# A nanobody against a LuxR-type helix-turn-helix domain

A leucine ends the target chain, offering a hydrophobic side chain right beside backbone oxygens that can accept hydrogen bonds. It belongs to an HTH luxR-type domain-containing protein from Eubacteriales, at a site where the two ends of the sequence come together.

Target sequence: MRLGKYLSSLTKPELEELRELLNLSDDEMPVFEELSHGRSKVCVADNCKISVSTVNNRIKSIRTKINKL

Starting nanobody: QVQLQESGGGLVQAGGSLRLSCAASGHTVIIIAMGWFRQAPGKEREFVGAISWRSGSTSYADSVKDRFTISRDNAKNTVYLEMNNLKPEDTAVYYCAALNLLEGYVDDPEEYKYWGQGTQVTVSS

Computed backbone of the complex, before any changes:
Amino acid sequence: MRLGKYLSSLTKPELEELRELLNLSDDEMPVFEELSHGRSKVCVADNCKISVSTVNNRIKSIRTKINKL
Amino acid sequence: QVQLQESGGGLVQAGGSLRLSCAASGHTVIIIAMGWFRQAPGKEREFVGAISWRSGSTSYADSVKDRFTISRDNAKNTVYLEMNNLKPEDTAVYYCAALNLLEGYVDDPEEYKYWGQGTQVTVSS
């Protein structure tokens, strides 16, 4: 399942619970928030002022944290 | 992070029906899918079926297709396995399991991190 599809399916309380479990870094948090709103990778990159390649690396890091729960 | 408890096992005559329950507790937000597995004495644990936690999409092993139905009660964080037209070869310990891997295969028991303790189902002739 794509990370954005998973995150955007959660309610606000569920997102808050997941956020607390993950202990996201300052670099990961903006990407997490953008994906939770259903934004595309290109849109996330533009809004966060980073490359799409960097977005992919942040997604990989966030997925690793989720899978380790 | 997630605890699972099966219930509803027992002894039933061939051709009968039985409904198993699996109650999930803890951080259920992390559940991607719930699987049912079974293990008969002297055999490997085998896939029975699974339900996607969010979408409700189901899949089943060929041996139980059209006889078993998996459903979820969203209000109770509970998954059910409804078993109909039971056969002696369905005799096994039935386990529920939770998959938290975003890219995990629902039919592979090695992909599941959280397991219940199992409930015995015995189908007599």

Residues are numbered sequentially along each chain, not by an antibody scheme. All structures and binding effects described here come from prediction rather than measurement.

That terminal leucine, target L69, meets binder I30 from CDR1 and N100, K113 and Y114 from CDR3. Binder residues 101 to 103 lie against target R63, I66 and N67, while CDR1 and R54 of CDR2 cover the stretch from target Y6 to L21. Each round mutates the best design so far, called the reference, and is judged against it.

## Round 1: L102W

Binder L102 rests against target Y6, R63 and I66, and its backbone hydrogen-bonds to M1 and N67. The L102W variant is predicted to be a far worse binder than the reference and is set aside.

Tryptophan keeps the backbone bond to target M1 and leans on that residue, but loses leucine's other partners. The indole is probably too bulky for this space.

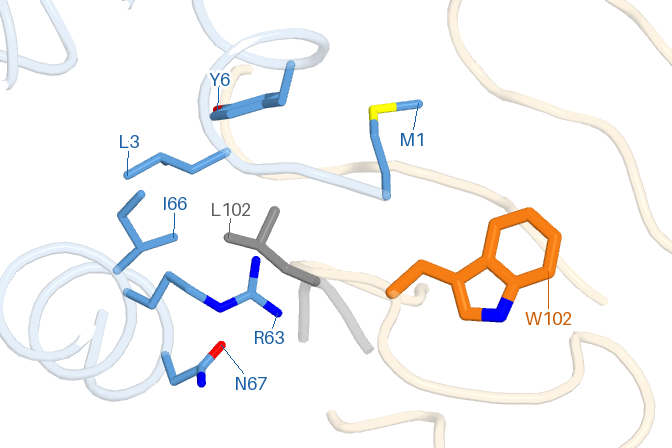
L102W among target M1, Y6, R63, I66 and N67, with the old side chain gray, the new one orange and target residues blue. The close-ups each come from a single predicted structure, whose polar contacts are dashed; the description keeps to bonds found in a majority of the models.

## Round 2: H27N, L101V and L102E

Binder H27 hydrogen-bonds to target E17 and touches L21, L101 lies against N67, and L102 sits among Y6, R63 and I66. For this variant, predicted binding deteriorates sharply, so the reference stays.

N27 keeps only target L21, V101 shifts onto Y6 and I66, and E102 hydrogen-bonds to M1 and N67 without leucine's packing. A carboxylate in partly nonpolar surroundings may be costly, although no mutation is tested alone.

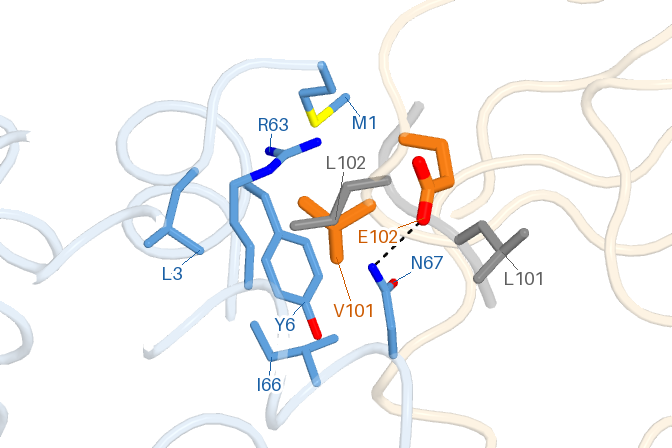
L102E and L101V near target M1, Y6, R63, I66 and N67.

## Round 3: L102Q

Glutamine replaces the leucine that contacts target Y6, R63 and I66. When L102Q is introduced, modelled binding is left essentially unchanged, and the reference keeps leucine.

Q102 retains only the backbone bond to target M1. Some contacts elsewhere lapse, but binder I32 reaches target M1, R54 reaches S9, and N100 gains a hydrogen bond to N67. These gains may compensate, suggesting that leucine's packing is not indispensable.

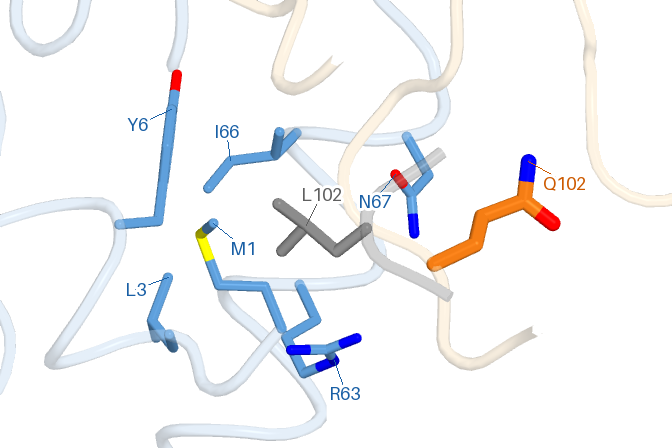
L102Q beside target M1, Y6, R63, I66 and N67.

## Round 4: L101T

Binder L101 presses a hydrocarbon side chain against the polar target N67. The L101T variant is predicted to be a better binder and becomes the reference.

Threonine still touches N67, and the neighbouring L102 now also reaches target M1 and L3. A smaller, more polar residue plausibly suits the amide and lets the loop settle closer.

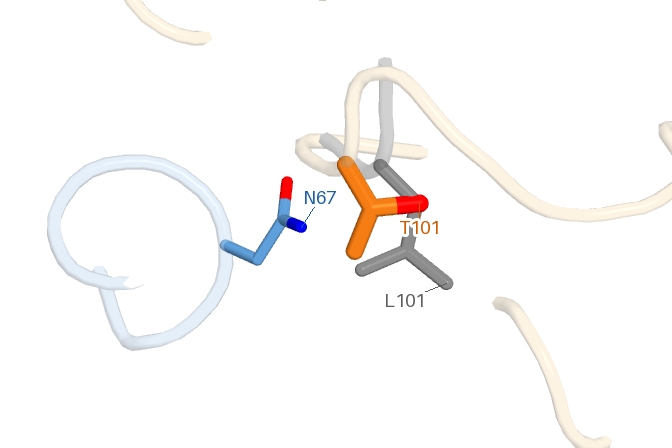
L101T next to target N67.

## Round 5: R54N, E103S and Y114I

Binder R54 forms a salt bridge with target E14 and touches L10. Binder E103 pairs with R63 and hydrogen-bonds to N67, while Y114 bonds to the L69 backbone. For this variant, computed binding falls steeply, and the mutations are dropped.

N54 finds a hydrogen bond to target S9, S103 only grazes R63, and I114 makes no lasting contact. Losing the salt bridges and part of the hold on the chain end probably contributes, in unknown proportions.

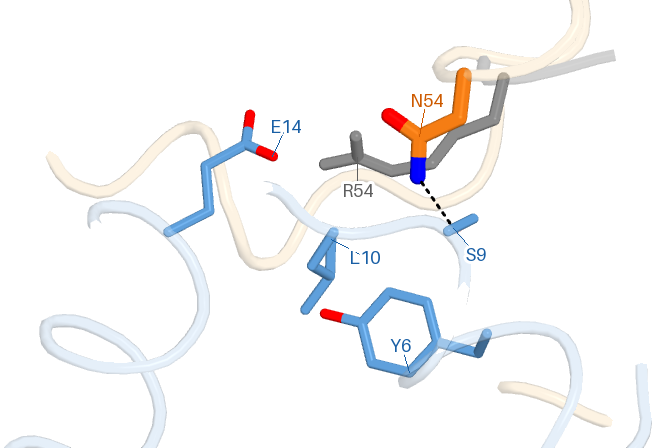
R54N with target Y6, S9, L10 and E14.

## Round 6: R54K, L102Y and Y114W

These mutations alter the arginine paired with target E14, the leucine beside Y6 and I66, and the tyrosine bonded to L69. When they enter the reference, predicted binding is greatly weakened, and none is kept.

The variant cannot be placed reliably on the target, so its contacts are unknown. An aromatic ring at 102 recalls round 1, but the other changes may matter too.

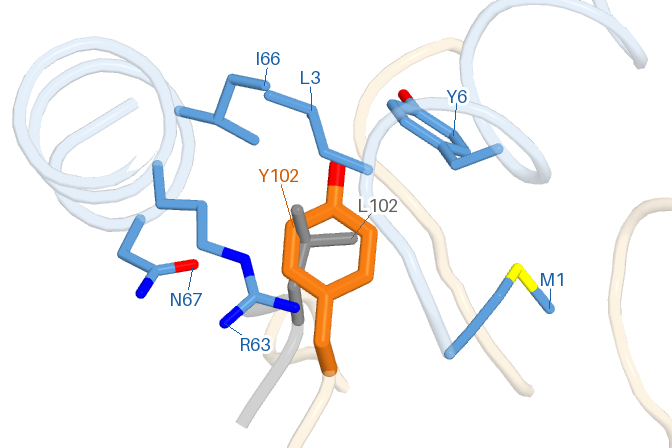
L102Y among target M1, L3, Y6, R63, I66 and N67.

## Round 7: K113W

Binder K113 hydrogen-bonds to the backbones of target K68 and L69 and lies along L69. The K113W variant is expected to be a far worse binder than the reference, so lysine stays.

Tryptophan merely brushes L69, and binder L102 loses touch with target M1. A flexible chain tipped with a positive charge probably suits the oxygens at the target's end in a way that a rigid, neutral ring cannot.

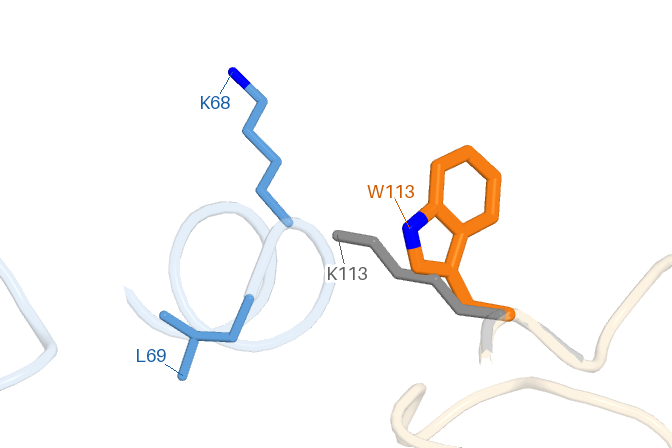
K113W beside target K68 and L69.

## Round 8: T101S, L102G and K113A

Binder T101 touches target N67, L102 fills the space among M1, L3, Y6, R63 and I66, and K113 holds the chain end. With all three shortened, predicted binding deteriorates severely, and the reference stands.

No dependable model of the complex emerges. Stripping away so much side chain, while glycine loosens the loop, may leave CDR3 too little to hold on with.

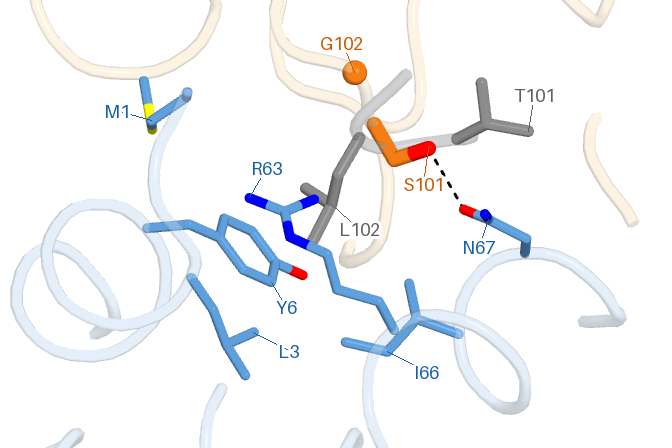
L102G and T101S near target M1, L3, Y6, R63, I66 and N67.

## Round 9: H27K, R54N and L102N

Binder H27 and R54 engage target E17 and E14 respectively, and L102 sits against Y6 and I66. When these mutations are introduced, computed binding is much weakened, and they are discarded.

The binding geometry is uncertain. All three binding loops change at once, so the loss cannot be assigned to any one.

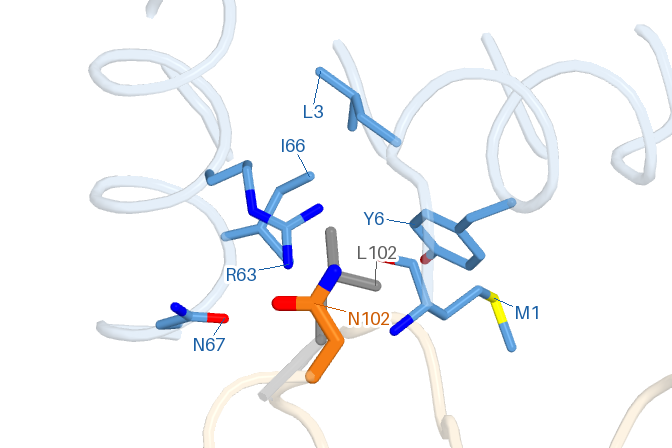
L102N, overlaid on the earlier design's pose, with target M1, Y6, R63, I66 and N67.

## Round 10: G26R, H27M and R54K

Binder G26 skims target E17, H27 hydrogen-bonds to it, and R54 pairs with E14. The variant is predicted to be a far worse binder than the reference and is not retained.

Its position on the target is unresolved, so contacts offer no explanation. In general, methionine lacks histidine's hydrogen-bond donor, lysine lacks arginine's broad guanidinium group, and replacing glycine can strain a loop.

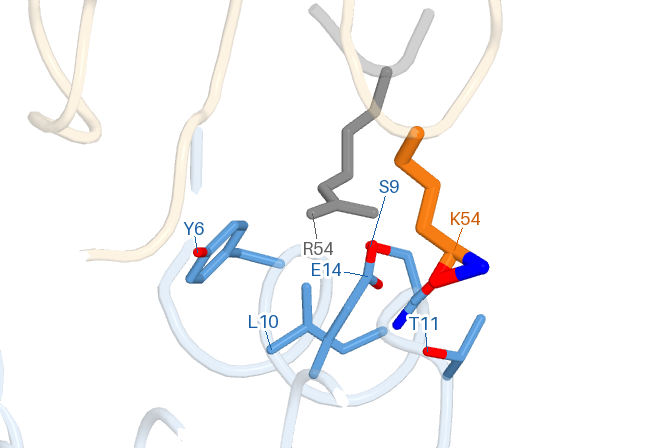
R54K with target Y6, S9, L10, T11 and E14.

## Round 11: I30V, I32L and T101Y

Binder I30 rests on target L69, I32 on Y6, and T101 on N67. For this variant, modelled binding deteriorates greatly, leaving the reference in place.

V30 and L32 keep their partners, but Y101 hardly reaches N67. Binder L102 loses target L3 and I66, and H27 loses its bond to E17. The tyrosine may displace the loop, though the reshaped CDR1 side chains could contribute.

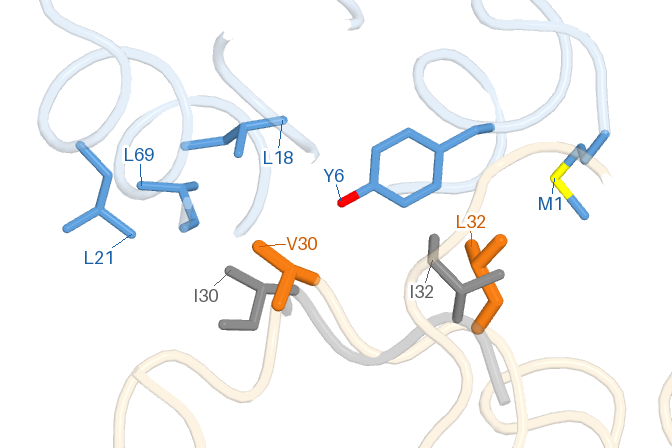
I30V and I32L among target M1, Y6, L18, L21 and L69.

## Round 12: I30W, N100Y and K113I

These binder positions converge on target L69: I30 through packing, N100 through a hydrogen bond, and K113 through both. When the mutations are introduced, predicted binding is drastically weakened, and they go no further.

No trustworthy arrangement is found. Crowding the chain end with rings while removing its existing hydrogen-bond donors is a plausible cause.

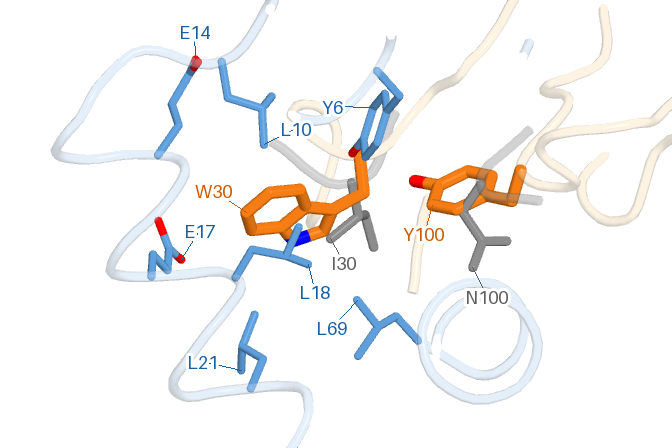
I30W and N100Y with target Y6, L10, E14, E17, L18, L21 and L69.

## Round 13: T101Y

Tyrosine replaces the threonine against target N67, this time alone. The T101Y variant is computed to be a worse binder than the reference, which keeps threonine.

Y101 still touches N67, but binder L102 loses target M1 and L3, the contacts gained in round 4. This supports the inference that a large residue at 101 hinders its neighbour. The loss is milder than in round 11, suggesting that the CDR1 mutations there carry a cost of their own.

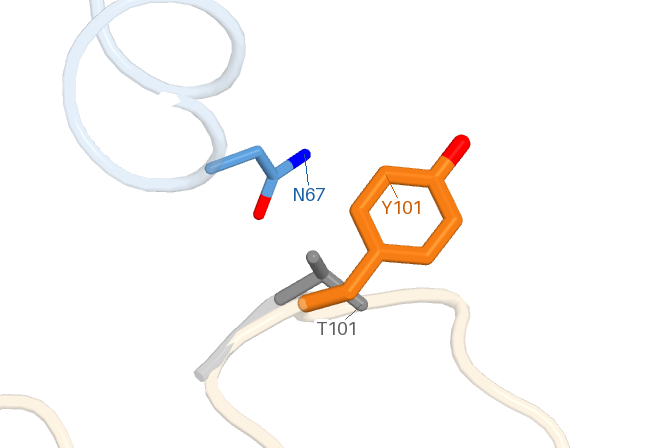
T101Y next to target N67.

## Round 14: E103D

Binder E103 makes a salt bridge with target R63 and a hydrogen bond to N67. For the E103D variant, binding is predicted to improve, and it becomes the reference.

Aspartate makes the same interactions, so its contacts do not explain the gain. Being one methylene shorter, it may give up less freedom when it pairs with the arginine.

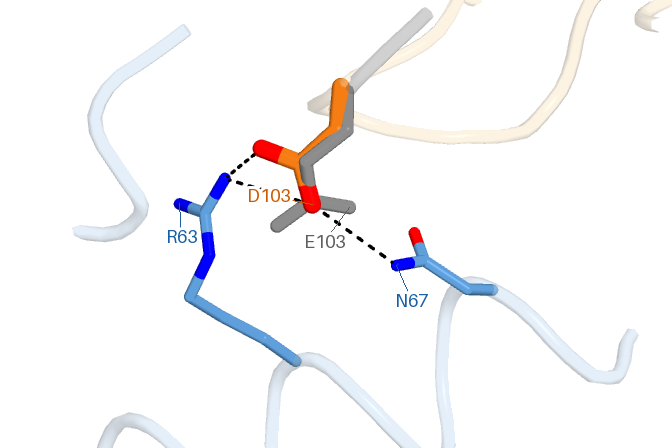
E103D beside target R63 and N67.

## Round 15: I32W, N100Y and Y114F

Binder I32 lies against target Y6, N100 bonds to the backbones of I66 and L69, and Y114 bonds to that of L69. The variant is expected to be a far worse binder than the reference and is set aside.

The complex is too uncertain to read. Phenylalanine lacks tyrosine's hydroxyl, and the other mutations add bulk. N100Y also appears in round 12, but neither round isolates it.

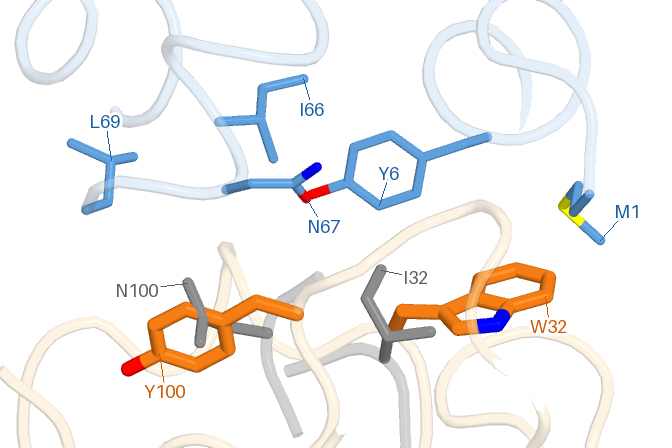
N100Y and I32W among target M1, Y6, I66, N67 and L69.

## Round 16: M34V, T101N and E111D

Binder T101 touches target N67, whereas M34 and E111 have no persistent contact with the target. For this variant, computed binding improves, and all three mutations pass into the reference.

N101 keeps the contact with N67 and adds a hydrogen bond, while V34 and D111 stay off the interface. Binder N100 loses its bond to target I66, and L102 loses L3. Pairing amide with amide may explain the gain, but indirect effects of the other mutations cannot be excluded.

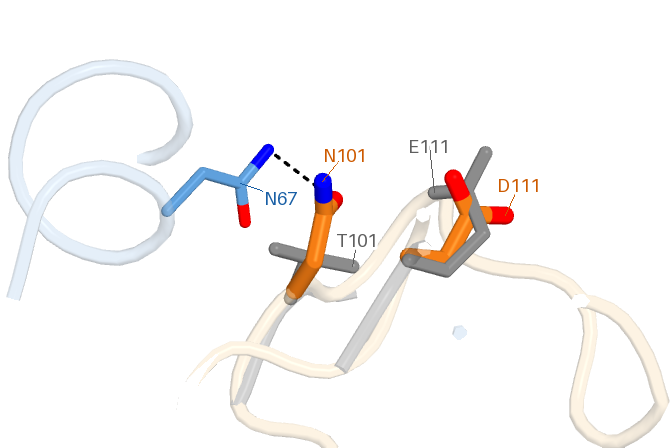
T101N and E111D with target N67.

## Round 17: I30D

Binder I30 lays its nonpolar side chain against target L69. When I30D is introduced, predicted binding is greatly weakened, so isoleucine stays.

Aspartate still touches L69, but binder K113 loses its packing there and its bond to the target K68 backbone. A negative charge is probably a poor neighbour for the leucine, and it may also draw the lysine away.

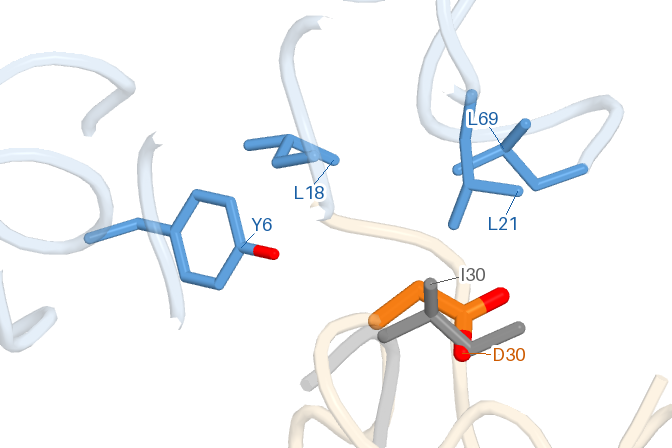
I30D among target Y6, L18, L21 and L69.

## Round 18: L102Q, D103T and Y114N

Binder L102 contacts target M1, Y6, R63 and I66, D103 engages R63 and N67, and Y114 bonds to L69. For this variant, modelled binding deteriorates sharply, and the reference is retained.

No reliable placement is obtained. Because L102Q alone is tolerated in round 3, suspicion falls on losing the carboxylate at 103 or the tyrosine at 114, although glutamine may behave differently in the altered loop.

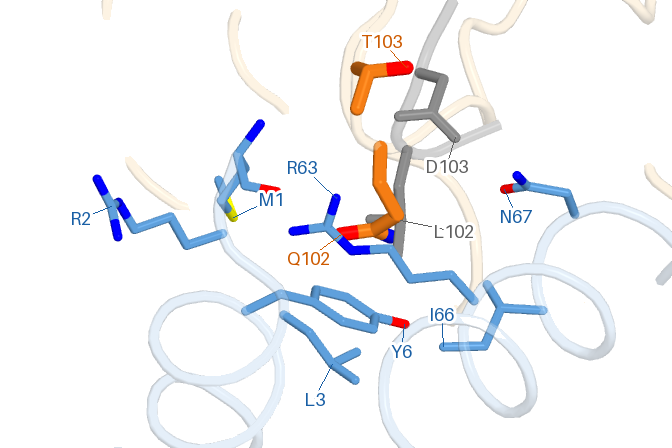
L102Q and D103T near target M1, Y6, R63, I66 and N67.

## The resulting design

The best design overall is the reference from round 16, which differs from the start by M34V, L101N, E103D and E111D. It is predicted to bind far better than the starting nanobody, and its interface is modelled with confidence.

Final sequence: QVQLQESGGGLVQAGGSLRLSCAASGHTVIIIAVGWFRQAPGKEREFVGAISWRSGSTSYADSVKDRFTISRDNAKNTVYLEMNNLKPEDTAVYYCAALNNLDGYVDDPEDYKYWGQGTQVTVSS

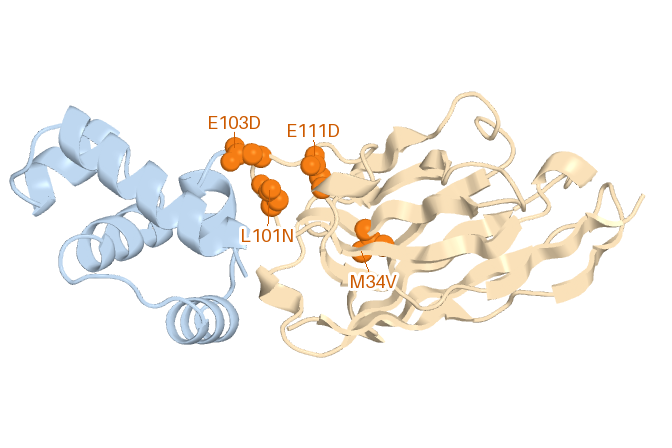
The whole final complex, with the target pale blue, the binder pale orange and the side chains that differ from the start as orange spheres.

## What this target wants from a binder

At the target's chain end, the predictions favor hydrogen-bond donors with a nonpolar neighbour. Binder N100, K113 and Y114 bond to the L69 backbone, while I30 lies against that leucine. Single mutations support lysine at 113 and isoleucine at 30; the evidence for 100 and 114 comes only from combined changes.

Along target R63 to N67, they favor a small polar residue at binder 101, threonine or asparagine, and aspartate over glutamate at 103. Position 102 suits a medium-sized, uncharged residue whose backbone bonds to target M1. Leucine serves, and glutamine is tolerated in the starting loop.

Across the rest of the site, the favored design keeps binder V29 and I32 by target Y6, R54 paired with E14, and H27 bonded to E17, though none is tested alone.

The predictions disfavor tryptophan at 102 or 113, tyrosine at 101, aspartate at 30, and combinations that remove the salt bridges or crowd the target's terminal leucine.